Engineer: The target is the divalent cation tolerance protein CutA from Tissierellia.

Target sequence: MMYIKVEVFIPEQYEKNLIDALNTQGLLGAGAYDYVYASTKVMGHWRPLAGSKPFIGQTGALCGSKELKLEFRIQKNQKNVAESIIRRNHPYEEPIINFIELI

Starting minibinder: SEERARRLLEEFLAAVERKWRQQWRIFEEDVAAARANLAERIEAGGEDAVTEEEAEEQFARFLRILGAELVSAMAATFDWYYEHFQERLAQ

The predicted pose of the binder on its target:
């Protein structure tokens, strides 16, 4: 069975909503446990480019915001379900979501 | 200042609407996928088969759960963009 690691960066205020949604769909299970994930406090950085319509920050200015890096493992065949849940429960229109194959 | 506040309000409303539209579209796609999956299982024989009554019950439960999640997610979206809108106004 193939596993992938999921990494998602999200404002702290959305941790509960996203984690609950993922767990309700059975994506955070590990043996006799559920809600299995890790969180790390990070500082997100970006600079909106010309032609963008940034709601947060200004075009041309380097921006930062406190976020959580959420990490958990899913089966490879659960990738699409996980992505849908993350995008639905994330405040950003185009969040960074990493899917990394595990050996 | 008054003109700036009006512009910031318009940007806030537009941002919320865009995100709500994305959230709704994803919800619709997931609902359609769930219906397709149950239709396949009704037609299947063997261990994955379900009756039409079982499929209706599972879909109803799924829809109620997903709908509640959508409402919660959209509310959180509003709060997120509203908080940033207020921060911009205070500048």
């Amino acid at each position: 069975m193939m596993y992938i690691k999921v990494e998602v960066f999200i404002p702290e205020q959305y941790e509960k909503n996203l984690i609950d949604a993922l767990n309700t769909q059975g994506l955070l299970g590990a043996g006799a446990y559920d809600y299995v994930y890790a969180s790390t406090k990070v500082m997100g950085h970006w600079r909106p480019l010309a032609g963008s319509k940034p709601f947060i920050g200004q075009t041309g200015a380097l921006c930062g915001s406190k976020e959580l890096k959420l990490e958990f493992r899913i089966q490879k065949n659960q990738k699409n379900v996980a992505e849908s849940i993350i995008r639905r429960n994330h405040p950003y229109e185009e969040p960074i979501i990493n899917f990394i194959e595990l050996i | 200042s008054e003109e700036r506040a009006r512009r910031l309000l318009e940007e806030f409303l537009a941002a919320v609407e865009r995100k709500w539209r994305q959230q709704w579209r994803i919800f619709e796609e997931d609902v359609a996928a769930a219906r397709a999956n149950l239709a396949e299982r009704i037609e299947a024989g063997g261990e994955d088969a379900v009756t039409e009554e079982e499929a209706e019950e599972q879909f109803a439960r799924f829809l109620r759960i997903l709908g509640a999640e959508l409402v919660s997610a959209m509310a959180a979206t509003f709060d997120w963009y509203y908080e940033h809108f207020q921060e911009r106004l205070a500048q």

Analyst: All structures and outcomes here are computed predictions, and none has been confirmed by experiment.

Engineer: The first step changes the binder's E to A at position 43 and L to T at position 66. Would this variant be preferred over the starting design?

Analyst: Yes, it is predicted to bind better and becomes the baseline. Position 43, in helix 1, makes no lasting target contact either way. In helix 2, L66 grazes target R88, while T66 grazes both R88 and Q25. A small polar residue may suit those polar neighbours, but neither substitution is tested alone.

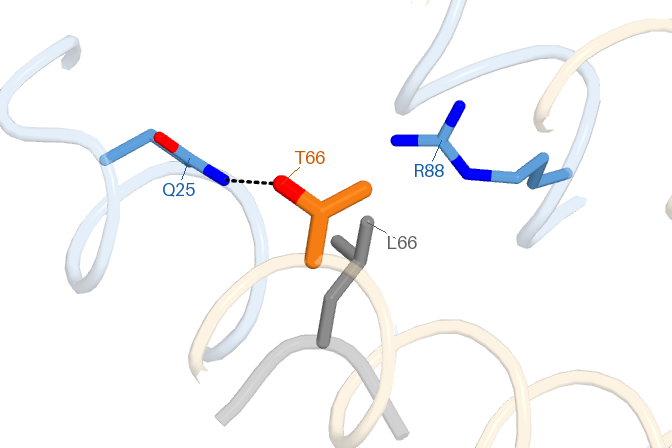
L to T at binder position 66 near target Q25 and R88, with the old side chain gray, the new one orange and target residues blue. Each close-up shows one of several predicted models, with close polar atoms joined by dashes; the text counts only contacts that most of the models share.

Engineer: What do L to E at position 70 and Y to P at position 81 do to binding?

Analyst: They greatly impair predicted binding, leaving no reliable binding arrangement. In the baseline, L70 brushes target R88, and Y81 rests against target F55 and hydrogen-bonds to the backbone of P91. Proline removes that ring and hydroxyl and may distort helix 2, though E70 could also contribute.

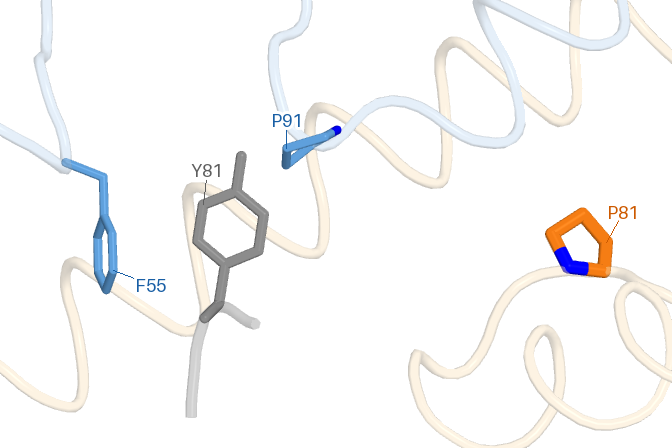
Y to P at position 81, overlaid on the earlier pose, with target F55 and P91.

Engineer: Is binding better after R to M at position 18?

Analyst: No, it is predicted to be far worse. R18, in helix 1, lies against target E93 and forms a salt bridge with it. Methionine still touches E93 but has no charge, so the lost pairing is the likely cause.

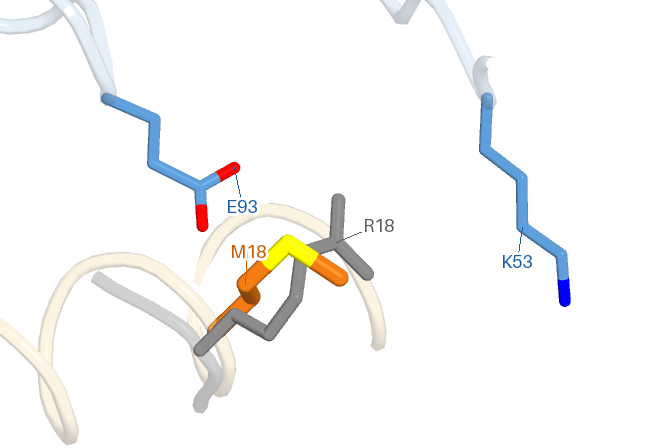
R to M at position 18, with target K53 and E93.

Engineer: Suppose we introduce W to Q at position 20. What happens?

Analyst: Predicted binding improves, so Q20 joins the baseline. Neither side chain at this helix 1 position makes steady contact with the target, so the contacts do not explain the gain.

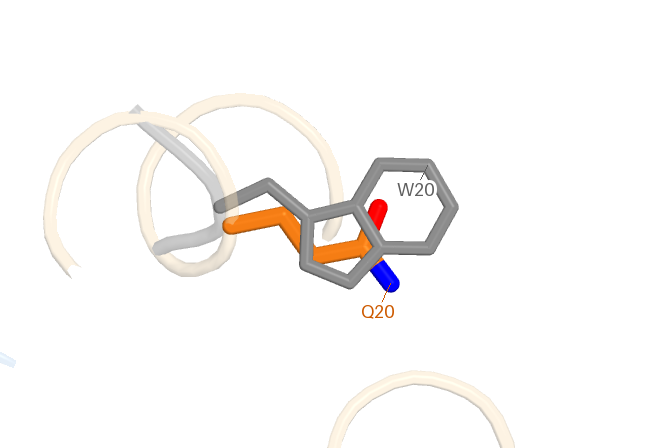
W to Q at position 20, with no target residue near enough to draw.

Engineer: How does F to Y at position 12 with K to P at position 19 fare against the baseline?

Analyst: It fares far worse, with no dependable pose predicted. F12 only skims target F55. K19 hydrogen-bonds to the backbone of target R87, H90 and Y92 and lies along P91, Y92 and E93. A lysine's amino group suits backbone carbonyls, whereas proline cannot donate such bonds and strains helices. That makes P19 the likelier culprit, although it is not isolated.

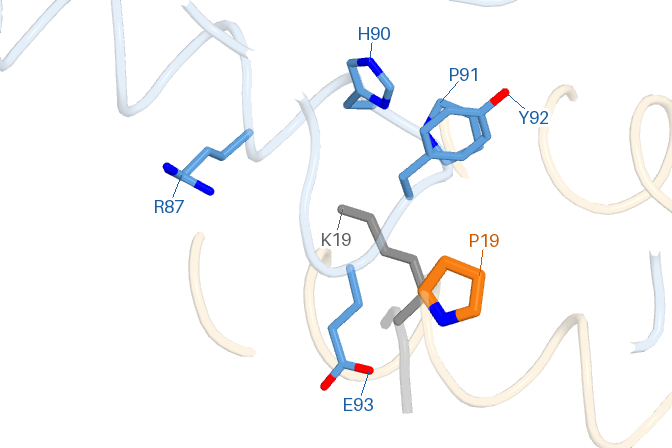
K to P at position 19, with target R87, H90, P91, Y92 and E93.

Engineer: Is the version with E to R at position 69 and H to Y at position 84 a better binder?

Analyst: No, it is predicted to be much poorer and finds no convincing placement. E69, in helix 2, lies against target R88, forms a salt bridge with it and hydrogen-bonds to N89. Arginine would put like charges together. Binder H84 sits against target F55 and I56, where the larger tyrosine might also fit badly.

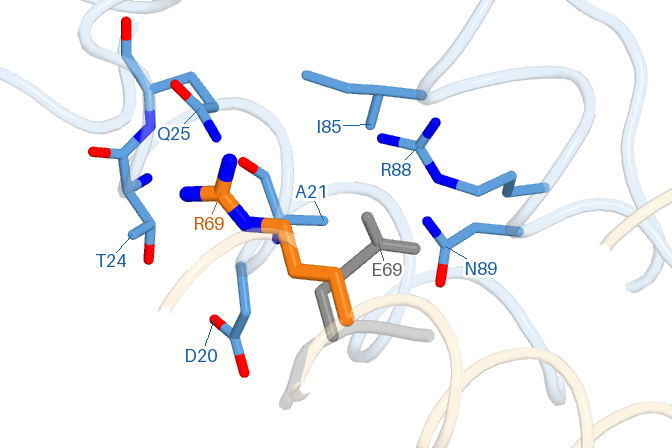
E to R at position 69, overlaid on the earlier pose, with nearby target residues including R88 and N89.

Engineer: Would R to E at position 7 with E to D at position 69 be preferred over the baseline?

Analyst: No, the baseline is predicted to bind better. Position 7 stays off the interface. D69 keeps the salt bridge to target R88 and the hydrogen bond to N89 but no longer packs against R88. New contacts, from binder A73 to target N89 and binder W80 to target Q13, do not compensate. Glutamate's extra length may matter, though E7 could share the blame.

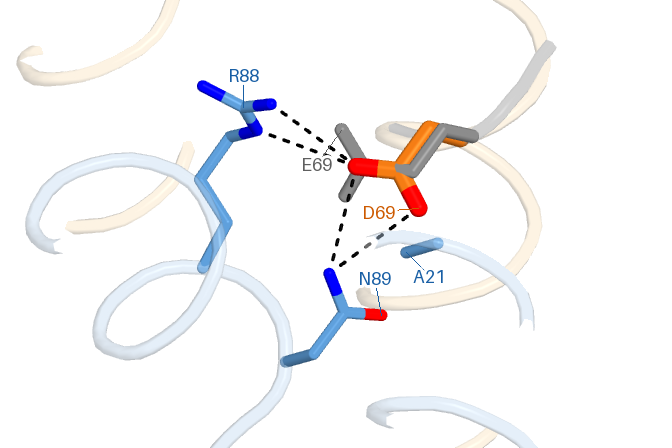
E to D at position 69, with target A21, R88 and N89.

Engineer: What is the effect of R to Y at position 18 with E to W at position 69?

Analyst: Predicted binding is severely impaired, and no clear pose emerges. Bulky neutral rings replace the binder's salt-bridge partners for target E93 and R88. Losing those pairings is a plausible cause, since removing the charge at position 18 was already costly alone.

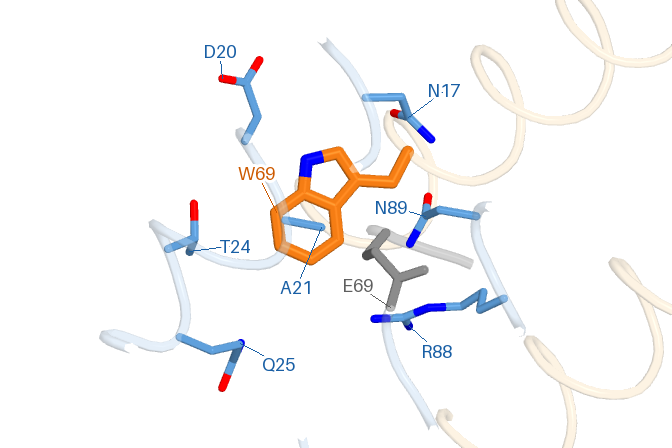
E to W at position 69, with nearby target residues including A21, R88 and N89.

Engineer: Is binding better after I to E at position 42 and W to F at position 80?

Analyst: Not better; it is predicted to be about unchanged, so the baseline stays. Position 42 has no steady target contact. W80, in helix 2, nestles among target P11, Y14, I56, P91 and Y92. F80 keeps these except P11 and hydrogen-bonds through its backbone to Y14. Binder K19 loses its packing against target P91, and binder T77 its backbone bond to Y14. A smaller ring appears adequate for this largely hydrophobic patch.

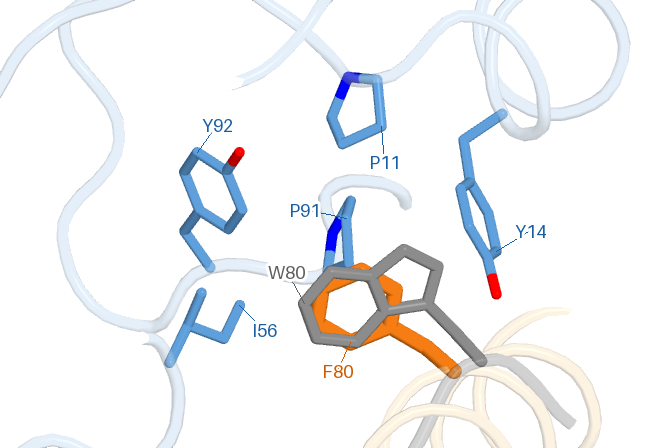
W to F at position 80, with target P11, Y14, I56, P91 and Y92.

Engineer: What would happen with W to I at position 80?

Analyst: Predicted binding would weaken sharply. I80 touches only target Q13 and Y14, giving up P11, I56, P91 and Y92. Binder A15 also loses target F55, and binder A76 loses Y14. Being hydrophobic seems insufficient here, probably because a short, branched side chain cannot span the patch as a ring does.

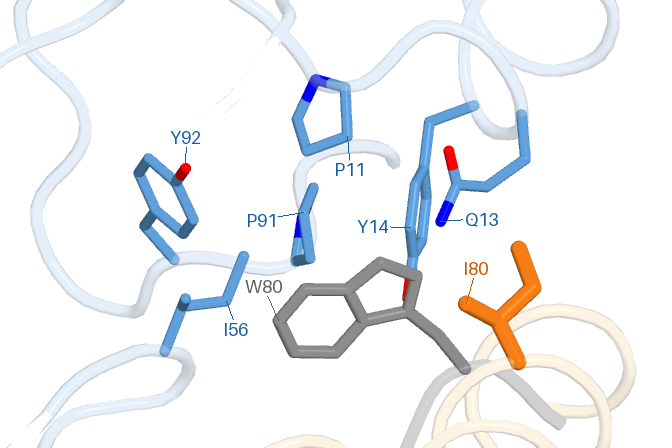
W to I at position 80, with target P11, Q13, Y14, I56, P91 and Y92.

Engineer: How does T to S at position 66 compare with the baseline?

Analyst: It fares far worse in the prediction. Threonine's light touch on target Q25 and R88 disappears. Binder E69 gains contact with target A21 but stops packing against R88, and binder Q22 stops packing against target E93. Threonine's methyl group may help seat the helix, though such faint contacts hardly explain so large a drop.

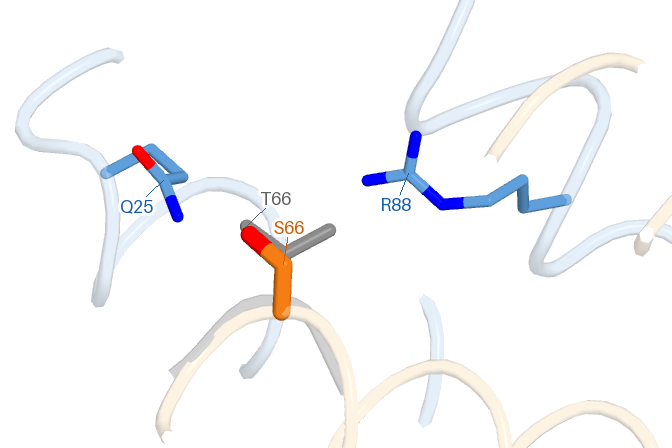
T to S at position 66, with target Q25 and R88.

Engineer: Do A to L at position 34 and E to P at position 83 make a better binder?

Analyst: Yes, the prediction favors this version, and both substitutions enter the baseline. Neither position holds a target contact before or after. Elsewhere, binder T66 gains a hydrogen bond to target Q25, while binder K19 loses packing against target P91, T77 its backbone bond to target Y14, and W80 its contact with target Y92. The helices may settle differently, but the contacts do not clearly explain the gain or single out either substitution.

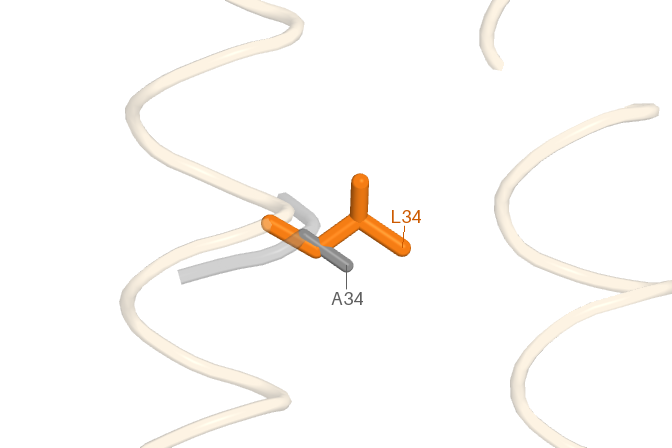
A to L at position 34, with no target residue near enough to draw.

Engineer: Would R to K at position 18 with I to W at position 26 be preferred?

Analyst: No, the baseline is predicted to bind far better. K18 keeps the salt bridge to target E93 but not the packing. In helix 1, I26 fits against target S84, R87 and R88, whereas W26 loses S84. Binder Q22 also loses its hold on target E93, although W80 regains target Y92. Either the shorter lysine or the bulkier tryptophan could be responsible.

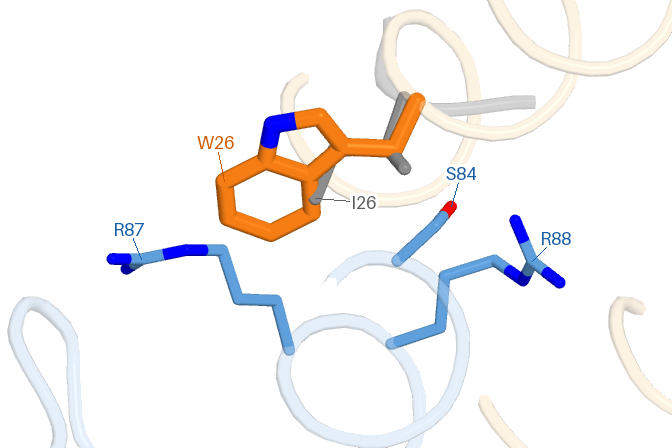
I to W at position 26, with target S84, R87 and R88.

Engineer: What does E to Y at position 69 do?

Analyst: It greatly impairs predicted binding. Y69 leaves target R88 and N89 to lie against D20, A21 and T24, hydrogen-bonding to T24 and the D20 backbone. Binder T66 loses its bond to target Q25. Binder K19 and W80 pick up packing against target Y92, and A73 against N89, yet these gains apparently cannot replace an acid paired with R88.

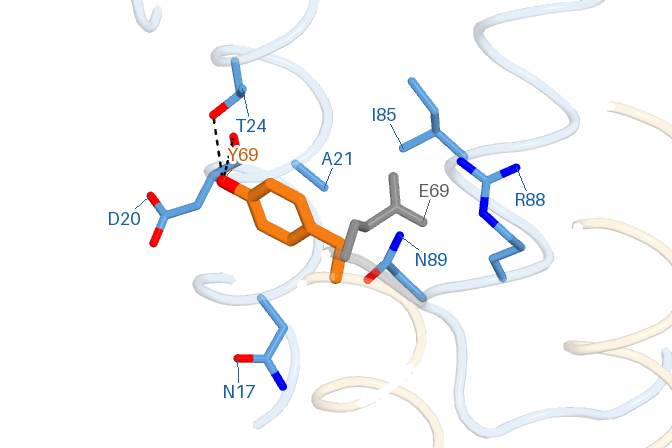
E to Y at position 69, with nearby target residues including D20, A21, T24, R88 and N89.

Engineer: Is binding better after Q to E at position 23 and L to M at position 70?

Analyst: No, it is predicted to be far worse, without a trustworthy pose. Binder Q23 lies against target R88 and hydrogen-bonds to its backbone, while L70 only grazes that residue. An acid near arginine sounds attractive, but glutamate cannot donate a hydrogen bond to a backbone carbonyl as glutamine can. That may be the problem, though M70 is not ruled out.

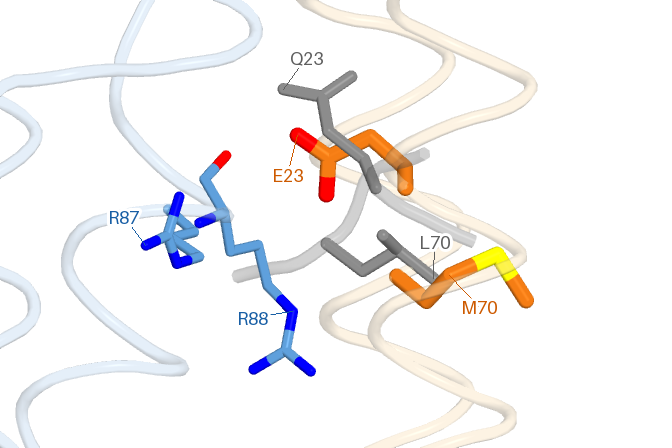
Q to E at position 23 and L to M at position 70, with target R87 and R88.

Engineer: Suppose we introduce E to M at position 69 and A to P at position 76. What happens?

Analyst: Binding would probably weaken greatly, as the prediction no longer places the binder with confidence. Methionine cannot reproduce E69's polar bonds to target R88 and N89. A76 makes only slight contact with target N17, but proline there could kink helix 2. Either change might suffice.

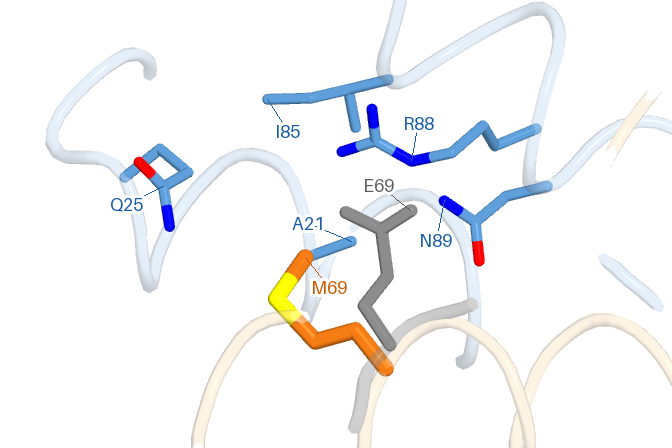
E to M at position 69, with target A21, Q25, I85, R88 and N89.

Engineer: How does Q to H at position 22 with F to Q at position 27 fare?

Analyst: Far worse, with no credible pose predicted. Binder Q22 rests on target E93 and hydrogen-bonds to its backbone, a geometry that a rigid histidine ring may not match. F27 scarcely touches target R88, though its ring could support the binder's own fold. The effects cannot be separated.

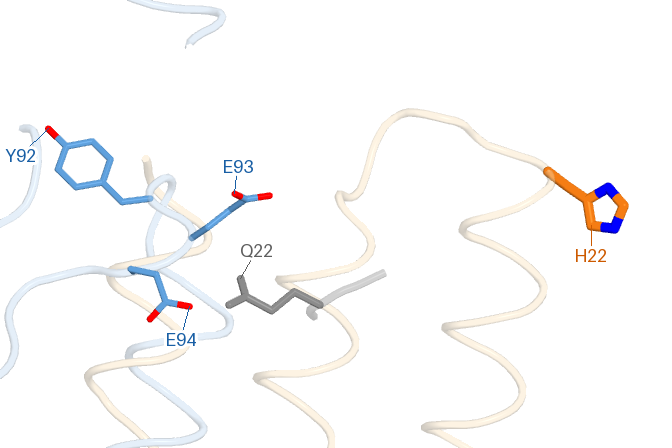
Q to H at position 22, overlaid on the earlier pose, with target Y92, E93 and E94.

Engineer: Is the version with E to R at position 40 and W to Y at position 80 a better binder?

Analyst: No, the two are predicted to be on par, so the baseline stays. Position 40 remains off the interface. W80 now touches target Y14 and P91; Y80 keeps these and adds I56, Y92 and a backbone hydrogen bond to Y14. Binder K19 gains packing against target Y92, and the binder's own R88 meets target F55. The extra contacts bring no net gain, which suggests that different aromatic rings serve similarly here.

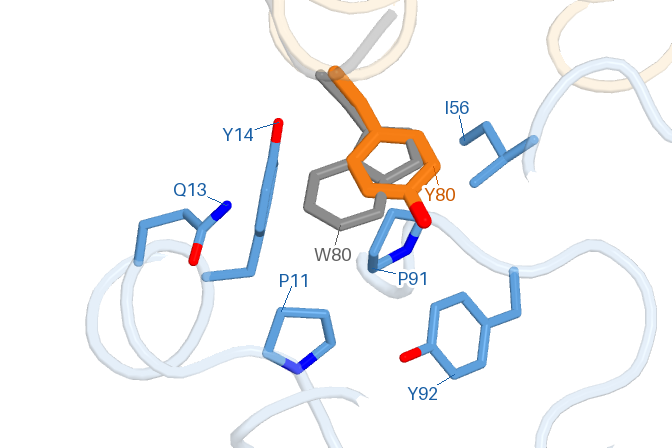
W to Y at position 80, with target P11, Q13, Y14, I56, P91 and Y92.

Engineer: Which design is best overall?

Analyst: The one carrying W to Q at position 20, A to L at 34, E to A at 43, L to T at 66 and E to P at 83. It is predicted to bind far better than the starting design, with a confidently modelled interface.

Final sequence: SEERARRLLEEFLAAVERKQRQQWRIFEEDVAALRANLAERIAAGGEDAVTEEEAEEQFARFLRITGAELVSAMAATFDWYYPHFQERLAQ

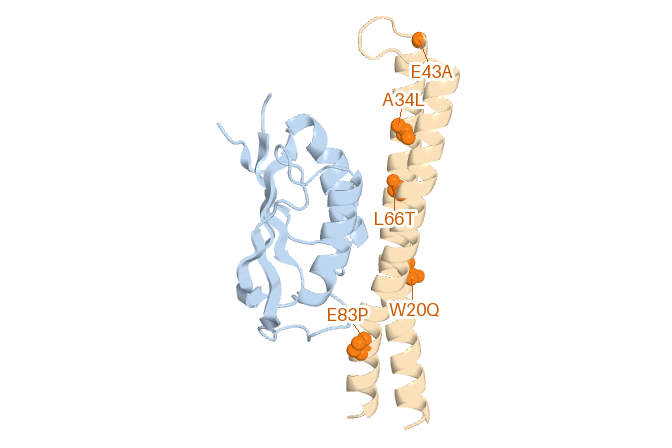
The final complex, with the target pale blue, the binder pale orange and side chains that differ from the start as orange spheres.

Engineer: What does this target want from a binder?

Analyst: The predictions favor matched charges: arginine at binder position 18 against target E93, and glutamate at 69 against target R88 and N89. Binder D30, never varied, also pairs with target R88 and hydrogen-bonds to S84. The favored design keeps K19, Q22 and Q23 bonding to the target backbone between R87 and E93, and a compact I26 against target S84, R87 and R88, although these were only changed alongside other residues. At position 66, threonine is favored beside target Q25.

The hydrophobic part of the site favors an aromatic ring at binder position 80 against target Y14 and P91, with tryptophan, phenylalanine and tyrosine appearing comparable. Binder F12, H84 and F85 cover target F55, and H84 also reaches I56.

The predictions argue against removing the charge at 18 or 69, shrinking 66 to serine, or putting isoleucine at 80. Variants with proline at 19, 76 or 81 also do badly, though proline at 83 is tolerated. Positions away from the target can matter too, as Q20 shows, while extra contacts alone do not ensure better predicted binding.